Replacements in a minibinder against a TIGR03067 domain-containing protein

The starting design was an 83-residue helical minibinder, modelled against strands and adjoining loops of a TIGR03067 domain-containing protein from Planctomycetaceae. All structures and binding effects described here were predicted by computation, not measured.

Target sequence: MMQRPDTLTGLMLRIVLVLLTGATATAAEPAPEEDYQILEGKWVRSFHDASLGPLRVENEMKSNLSIINIYDRNQNVTYSHRVKYRLQRVDDIKLLIYYDLEVLKGPKKGLKQNTLQPCIYRLRGDQLVVAEGMVEGDNFPSLIIVWWKVNPADPEPGI

Starting binder sequence: MDKIDEFFEYLKKKNPEFMENFSEDDIEEFKEYLKDKGDLKEFALSKFSSDDDDDPYVNEDLVYQFLYLLAFYFGLDPDELFQ

Backbone model:
Amino acid sequence: MMQRPDTLTGLMLRIVLVLLTGATATAAEPAPEEDYQILEGKWVRSFHDASLGPLRVENEMKSNLSIINIYDRNQNVTYSHRVKYRLQRVDDIKLLIYYDLEVLKGPKKGLKQNTLQPCIYRLRGDQLVVAEGMVEGDNFPSLIIVWWKVNPADPEPGI
Amino acid sequence: MDKIDEFFEYLKKKNPEFMENFSEDDIEEFKEYLKDKGDLKEFALSKFSSDDDDDPYVNEDLVYQFLYLLAFYFGLDPDELFQ
Repeated sequence: MMQRPDTLTGLMLRIVLVLLTGATATAAEPAPEEDYQILEGKWVRSFHDASLGPLRVENEMKSNLSIINIYDRNQNVTYSHRVKYRLQRVDDIKLLIYYDLEVLKGPKKGLKQNTLQPCIYRLRGDQLVVAEGMVEGDNFPSLIIVWWKVNPADPEPGI
Repeated sequence: MDKIDEFFEYLKKKNPEFMENFSEDDIEEFKEYLKDKGDLKEFALSKFSSDDDDDPYVNEDLVYQFLYLLAFYFGLDPDELFQ
């Protein structure tokens, strides 16, 4: 049976040749590059905390880095973190993967978390919809966050 | 247990903080709203609005989170919910 040893050797050589030529014969598809451009910019949402009242959350995304700032009604930053992100596509599912989180301001300032945090994302007009809390064996999200794109020429989204 | 009860029980297991926004009376009110064929966005806006005279607001974060969770769980079209 010529197939077994030659097949394994041939497969490894084909993978190396594909990588050397820059072909995209991988098991996982690359992220949609235009989505990185669409994500770049400032996104906002409003969160009403039972104790602190209305909070404005700003998410600035650029160069695979997300910086979160939470502002109280007096425009003071009460919480901030940075986290890296990358996009991945598995079949028709678009993943937003956060990693290397660091808390910059707030009660847990200096906390670092290296765990990968995958989310499903969808871009719908000026909305970025992020579904979180999917774990192995359970594809339903526990939390969905909606971000609204800030256009410098437009007023802030309504609250 | 009907599908609405299953939805809220599943959310209580997955995200108990979000479920603190719903009492048992709120869930029953939601079911009655659905029987009357009410607009889901109008329910969410009513549920997550403050009537307080000192600080009126609409918690849009919770409105859209609830609507998207419904759409995910029941396979609804988000474009029909956010018209």

Binder helix 5 ran across the site, with D61 paired with target R45, and Y64 and Y68 covering a patch formed by target V129, I144, V146 and W148. Binder L69, F72 and Y73 gathered around target F140, joined by Y10, L11 and K14 from helix 1. In the binder's loops, D55 and D79 formed salt bridges with target R73 and R124, respectively. Each mutant was made from the best design so far, called the parent, and compared with it. Replacement positions always refer to the binder.

1. With Y to T at position 10 and N to D at position 59, computed binding went up. T10 gave up the tyrosine's hydrogen bond to target D138 but still touched target F140. N59 had only grazed the target's S46 to H48 strand, whereas D59 lay against target F47 and hydrogen-bonded to the backbone of target H48. Binder D61 also gained a backbone-to-backbone hydrogen bond with target S46, and binder F72 reached target M134. Closer pairing with the strand may explain the gain, though neither replacement was tested alone. Both were carried forward.

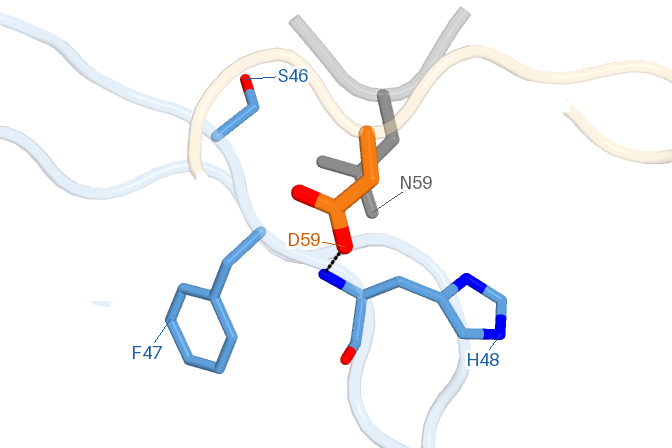
N to D at position 59, with the old side chain in gray, the new one in orange, and target S46, F47 and H48 in blue. Each close-up shows one of several predicted models, with close polar atoms joined by dashes; the discussion ignores those that don't recur across predictions.

2. Y to F at position 57, Y to F at position 68 and D to E at position 79 sent computed binding far down. In the parent, Y57 touched target H48, Y68 hydrogen-bonded to target R124 and Q127, and D79 paired with that same arginine. The mutant could not be placed reliably. Phenylalanine lacks tyrosine's hydroxyl, so lost hydrogen bonds at position 68 were one possible cause.

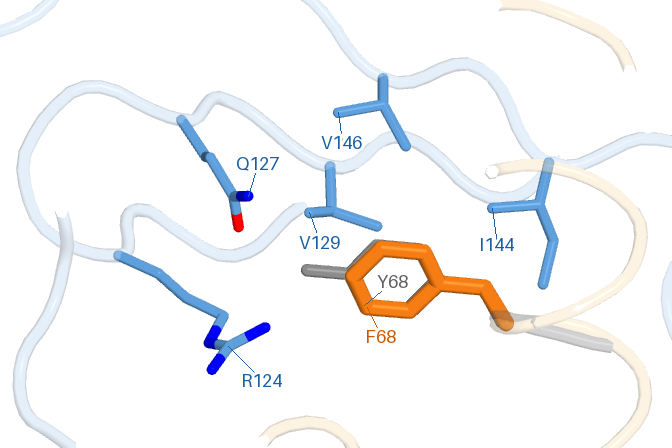
Y to F at position 68, beside target R124, Q127, V129, I144 and V146.

3. After F to N at position 7, E to L at position 60 and Y to H at position 68, computed binding went down sharply. No dependable complex was predicted. Binder F7 had only brushed target F140 and binder E60 had no lasting contact, leaving Y68 as the main interface residue affected. Histidine, being shorter and more polar, may have covered target V129, I144 and V146 poorly.

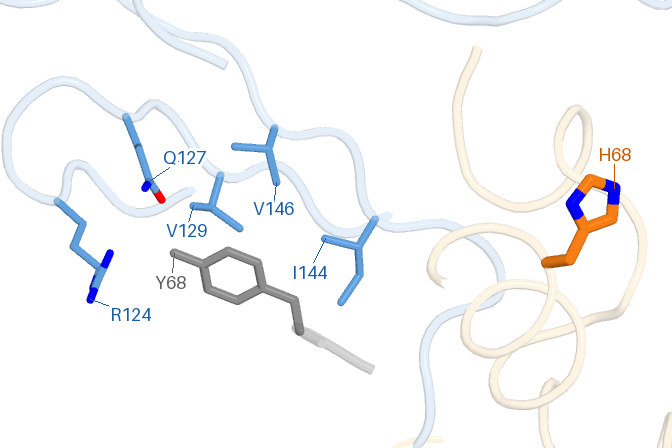
Y to H at position 68, overlaid on the parent's pose with target R124, Q127, V129, I144 and V146.

4. Combining D to L at position 59 with Q to L at position 65 brought computed binding down steeply. The parent's D59 had engaged target F47 and H48, while its Q65, on helix 5, rested on target I144. A leucine side chain cannot hydrogen-bond, which may have mattered beside the target's backbone, but the mutant's position was too uncertain to check this.

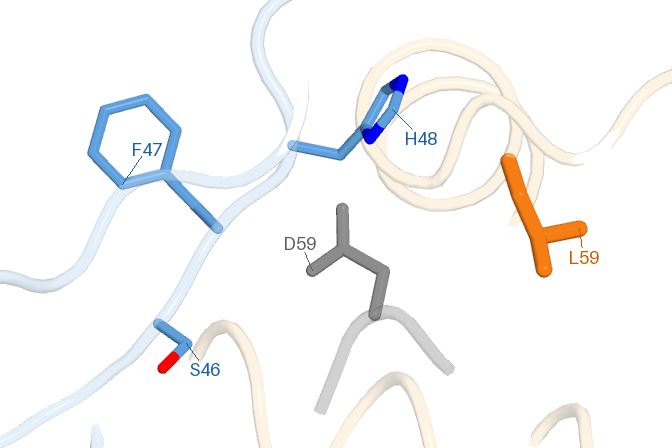
D to L at position 59, overlaid on the parent's pose with target S46, F47 and H48.

5. For D to L at position 61, Q to L at position 65 and F to I at position 72, computed binding went down heavily. The mutant had no well-defined placement. Leucine at position 61 removed the charge that had paired with target R45, and isoleucine at position 72 removed a ring lying against target M134, N139, F140 and P141. Either loss, or the change beside target I144 at position 65, could have contributed.

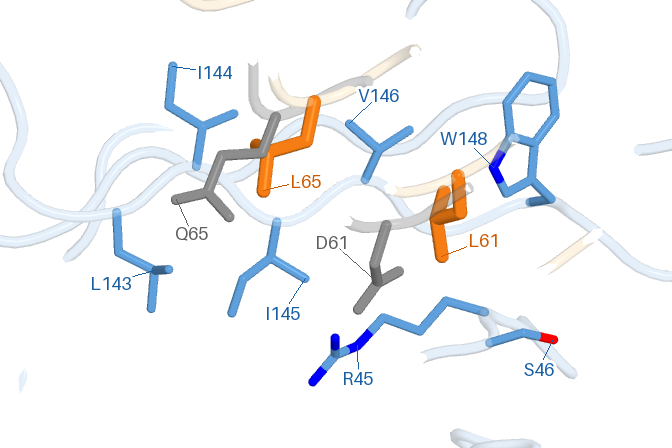
D to L at position 61 and Q to L at position 65, overlaid on the parent's pose near target R45, S46, I144 and W148.

6. The mutant with K to M at position 14 and D to Y at position 59 saw computed binding go far down. Binder K14 had formed a salt bridge with target D138 and hydrogen bonds to the backbone of target G133 and F140. Methionine has a similar reach but lacks the charged amino group behind those bonds. This plausibly hurt, although binder D59 was lost too and no trustworthy complex emerged.

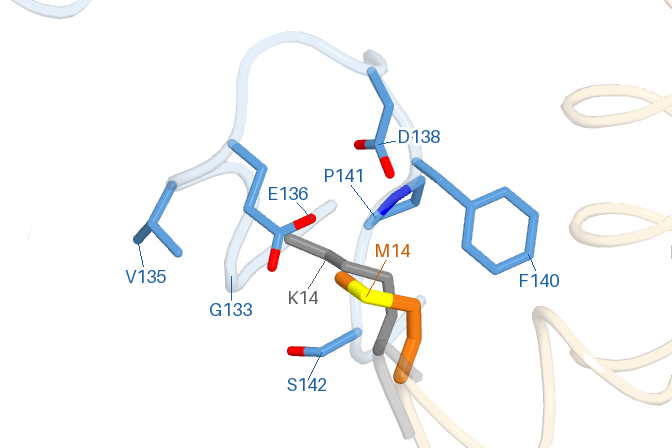
K to M at position 14, among target G133, D138, F140 and S142.

7. F to E at position 7, D to F at position 59 and G to E at position 75 together drove computed binding down sharply. Of the original binder residues, only D59 had made substantial contact, with target F47 and H48. A bulky ring may have fitted that strand poorly, or the new charges may have disturbed the binder's fold. The modelled complex was too uncertain to distinguish these ideas.

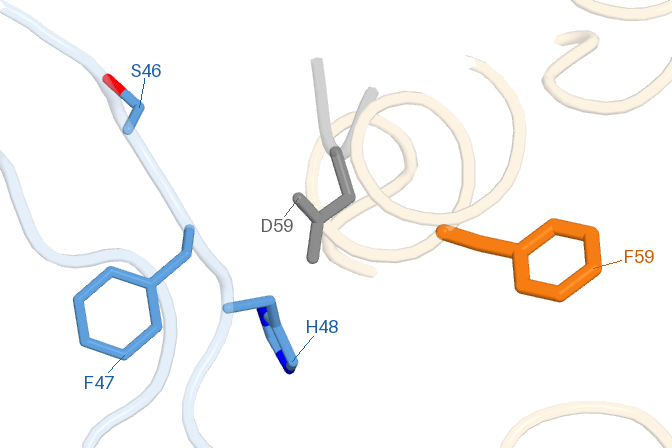
D to F at position 59, overlaid on the parent's pose with target S46, F47 and H48.

8. With F to S at position 72 and P to F at position 78, computed binding went down. The small serine kept contact with target F140 but no longer reached target M134, N139 or P141. Binder F78 leaned on target R124, which the proline had scarcely met. That added contact apparently did not offset the thinner packing against the target loop.

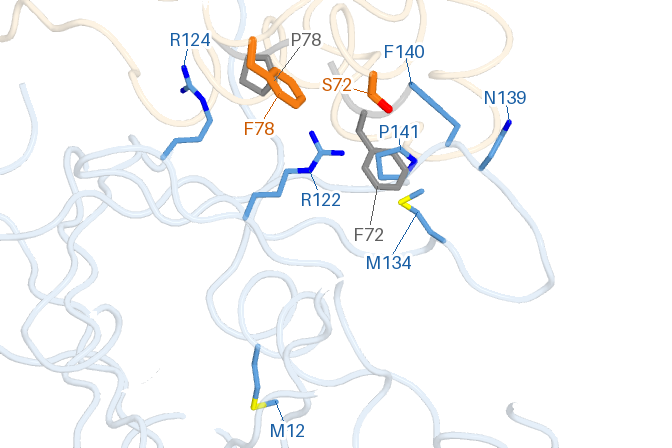
F to S at position 72 and P to F at position 78, with target R122, R124, M134, F140 and P141.

9. Pairing Y to M at position 68 with D to Q at position 79 took computed binding a long way down. No reliable placement was found. Methionine is hydrophobic but has neither ring nor hydroxyl, and glutamine is uncharged. The mutant thus lacked both groups that had made polar bonds to target R124, a possible reason for the drop.

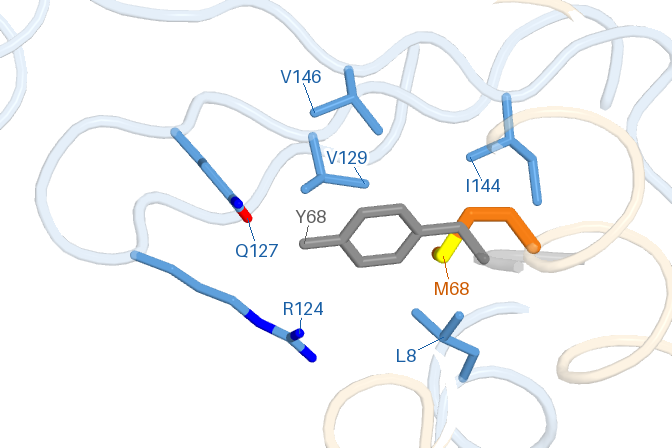
Y to M at position 68, near target R124, Q127, V129, I144 and V146.

10. Following Y to L at position 57, E to Q at position 60 and Q to I at position 65, computed binding went down steeply. Binder Y57 had rested on target H48 and binder Q65 on target I144, but the new contacts could not be established. As in mutants 4 and 5, a nonpolar residue at position 65 accompanied a large loss without being isolated as its cause.

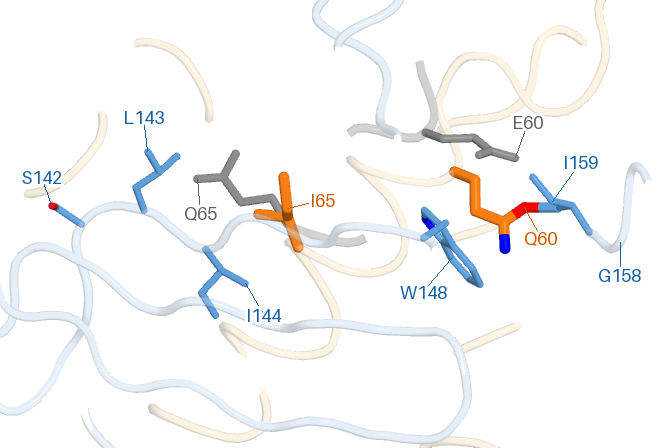
Q to I at position 65 and E to Q at position 60, with target S142, I144, W148 and I159.

11. L to F at position 69, A to Q at position 71 and F to M at position 72 sent computed binding far up. Binder F69 kept the leucine's contacts with target F140 and I144 and added target P141 and S142. Binder M72 touched only target P141, while binder Q71 just reached target R122. Binder Q65 also gained a hydrogen bond to the backbone of target I144. A larger ring at position 69 with a flexible neighbor at 72 may have seated helix 5 more snugly. All three replacements entered the parent.

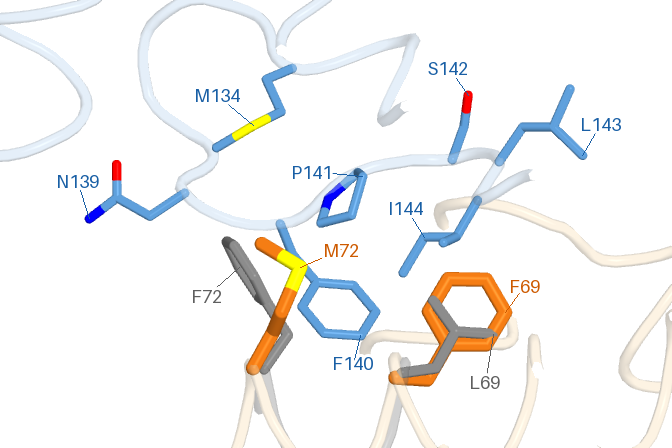
F to M at position 72 and L to F at position 69, with target M134, F140, P141, S142 and I144.

12. When Y to F at position 68, Y to V at position 73 and D to Q at position 79 were combined, computed binding went down heavily. The replacements removed the hydroxyl directed at target R124 and Q127, a ring against target F140, and the charge opposite target R124. The mutant lacked a credible placement, so their shares in the loss remained unknown.

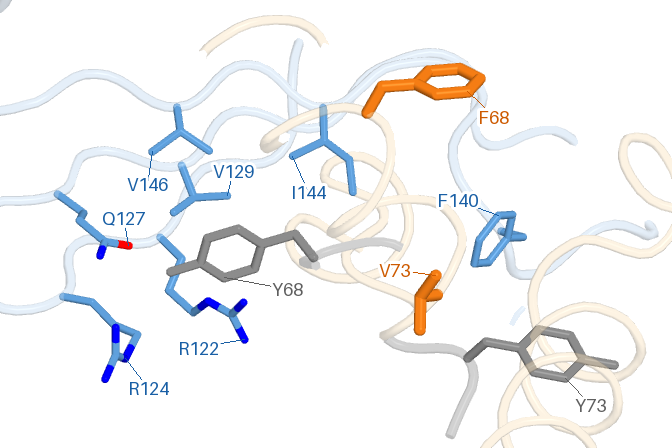
Y to F at position 68 and Y to V at position 73, overlaid on the parent's pose with target R124, Q127, F140 and I144.

13. N to A at position 15 and D to E at position 53 left computed binding about level. Alanine exchanged a hydrogen bond to the backbone of target S142 for simple packing, and position 53 had no lasting contact in either form. Binder L11 and D55 picked up contacts with target F140 and R73, respectively, while binder F69 lost target S142. These shifts seemed to balance, and the parent was retained.

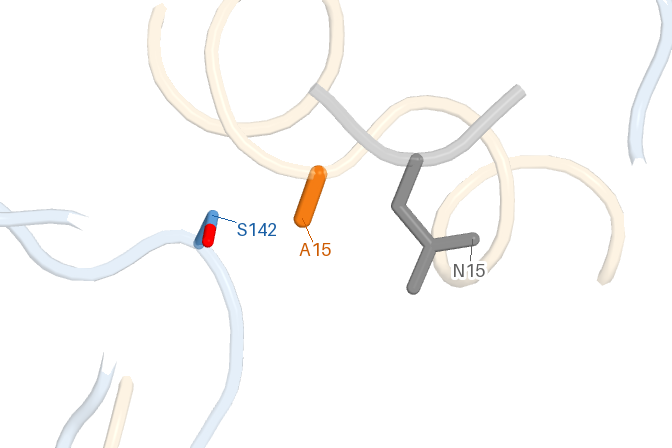
N to A at position 15, beside target S142.

14. With Y to N at position 64 and F to H at position 69, computed binding went down sharply. Binder N64 still touched target V146 but no longer target W148. Binder H69 stayed against target F140 and I144 and hydrogen-bonded to the backbone of target P141, yet packed less widely. Binder Q65 lost its hold on target I144. Despite some contacts gained elsewhere, this largely nonpolar surface appeared to prefer the larger aromatic side chains.

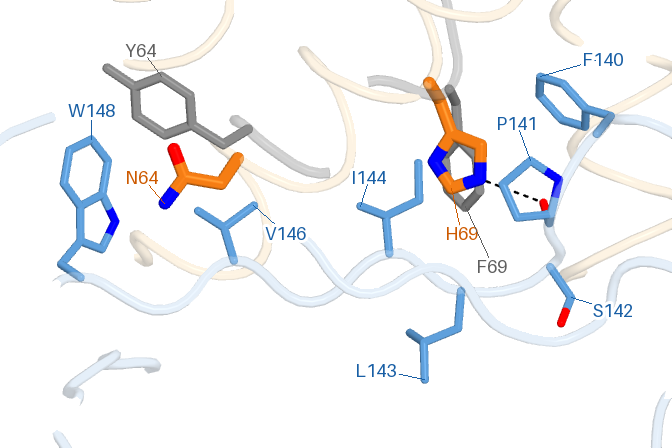
F to H at position 69 and Y to N at position 64, with target F140, P141, I144, V146 and W148.

15. D to E at position 55 and D to S at position 59 brought computed binding far down. Binder E55 formed a salt bridge with target R73, which the parent's aspartate had hardly reached. However, binder S59 let go of target F47 and H48, and binder D61, Y64 and Q65 each lost an interaction. This suggested that D59 helped position the start of helix 5 as well as making its own contacts.

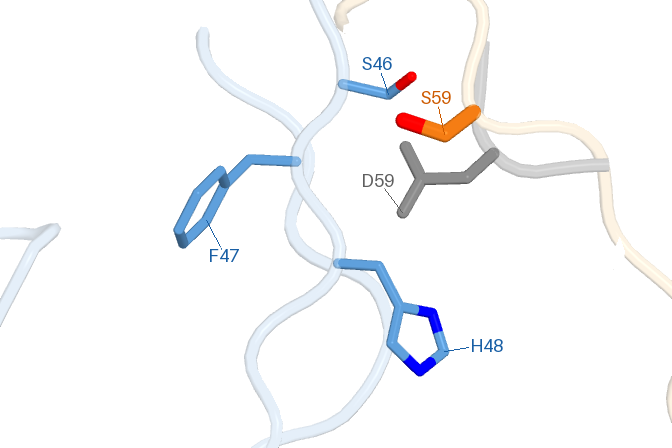
D to S at position 59, beside target S46, F47 and H48.

16. For N to A at position 15 with E to Y at position 60, computed binding went up. Binder A15 again rested on target S142, with the same accompanying shifts as in mutant 13. Binder E60 had only skimmed target S46, whereas Y60 lay against target I159, and binder Y64 gained a hydrogen bond to the backbone of target G158. Because the earlier mutant containing A15 was neutral, the tyrosine was the likelier contributor, though it was not tested alone. Both replacements were kept.

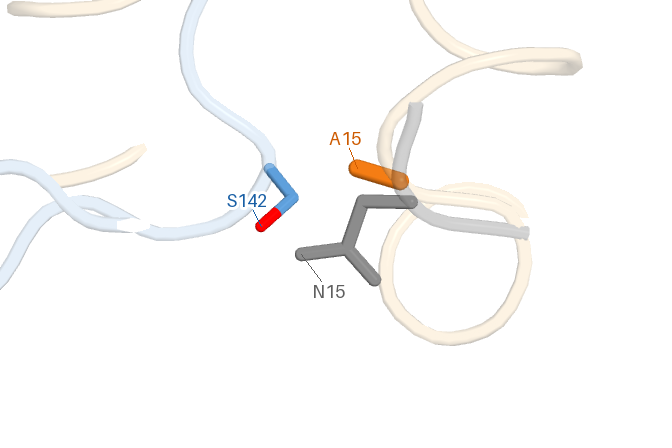
N to A at position 15 beside target S142, with the earlier binder overlaid on the mutant's pose.

17. After L to Q at position 62 and P to D at position 78, computed binding was essentially unchanged. Binder D78 kept the proline's packing against target R124 and added salt bridges to target R122 and R124, while position 62 lost a faint contact with target M2. Binder Y64 parted from target G158, and binder Y68 stopped packing against target Q127, which may have cancelled the benefit of the new charge pairs. Neither replacement was adopted.

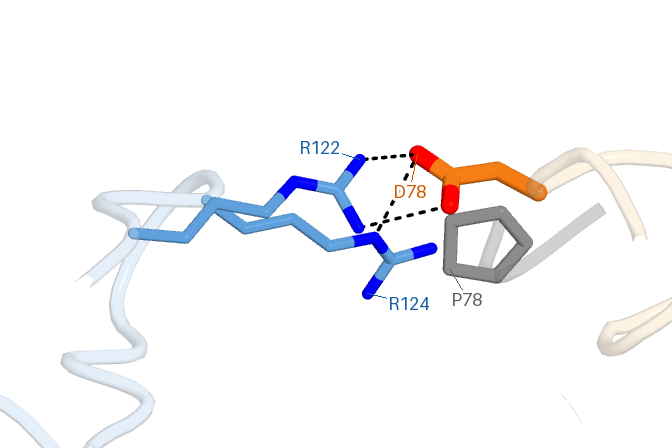
P to D at position 78, beside target R122 and R124.

18. N to M at position 21 and Y to M at position 73 pushed computed binding down steeply. Binder N21, on helix 2, had made no persistent target contact, whereas binder Y73 had lain against target F140. Losing that aromatic pairing was a plausible cause, but the mutant could not be positioned with confidence, and an effect on the binder's fold remained possible.

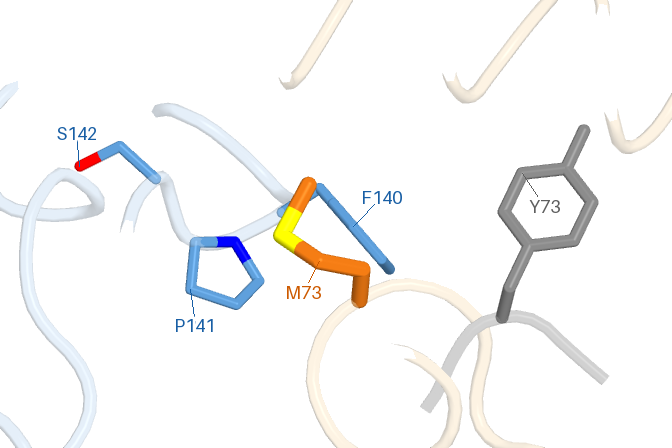
Y to M at position 73, overlaid on the parent's pose with target F140, P141 and S142.

The best design overall was mutant 16, whose computed binding was far above that of the start and whose interface was predicted with confidence. It differed from the starting binder by T10, A15, D59, Y60, F69, Q71 and M72.

Final binder sequence: MDKIDEFFETLKKKAPEFMENFSEDDIEEFKEYLKDKGDLKEFALSKFSSDDDDDPYVDYDLVYQFLYFLQMYFGLDPDELFQ

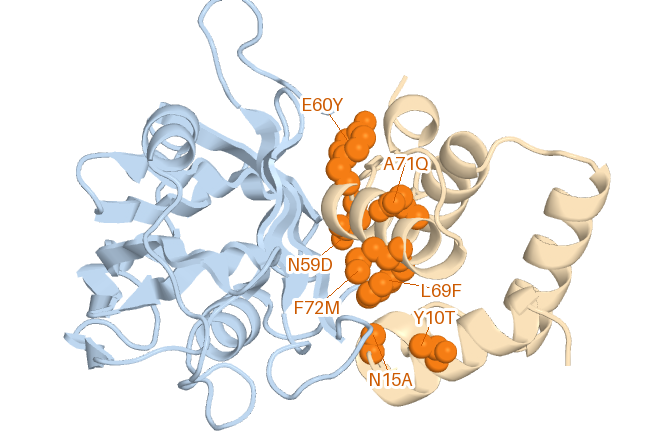
The whole final complex, with the target in pale blue, the binder in pale orange, and side chains that differ from the start as orange spheres.

Against this target, the predictions favored an aromatic face on binder helix 5: Y60 on target I159, Y64 on target V146 and W148, Y68 on target V129, I144 and V146 with a hydrogen bond to target Q127, and F69 and Y73 around target F140. Flexible M72 suited the binder when paired with F69. The favored polar anchors were binder K14 at target D138 and the nearby backbone, binder D59 and D61 along the target's R45 to H48 strand, binder Q65 at the backbone of target I144, and binder D79 opposite target R124.

The predictions disfavored mutants that replaced binder D59 or Y68, made positions 14, 61 or 65 nonpolar, put smaller polar residues at 64, 69 or 72, removed the ring at 73, or altered positions 57 or 79. Extra salt bridges at the rim brought no net gain when other contacts slipped. Since every mutant combined replacements, these preferences for individual positions remained inferences.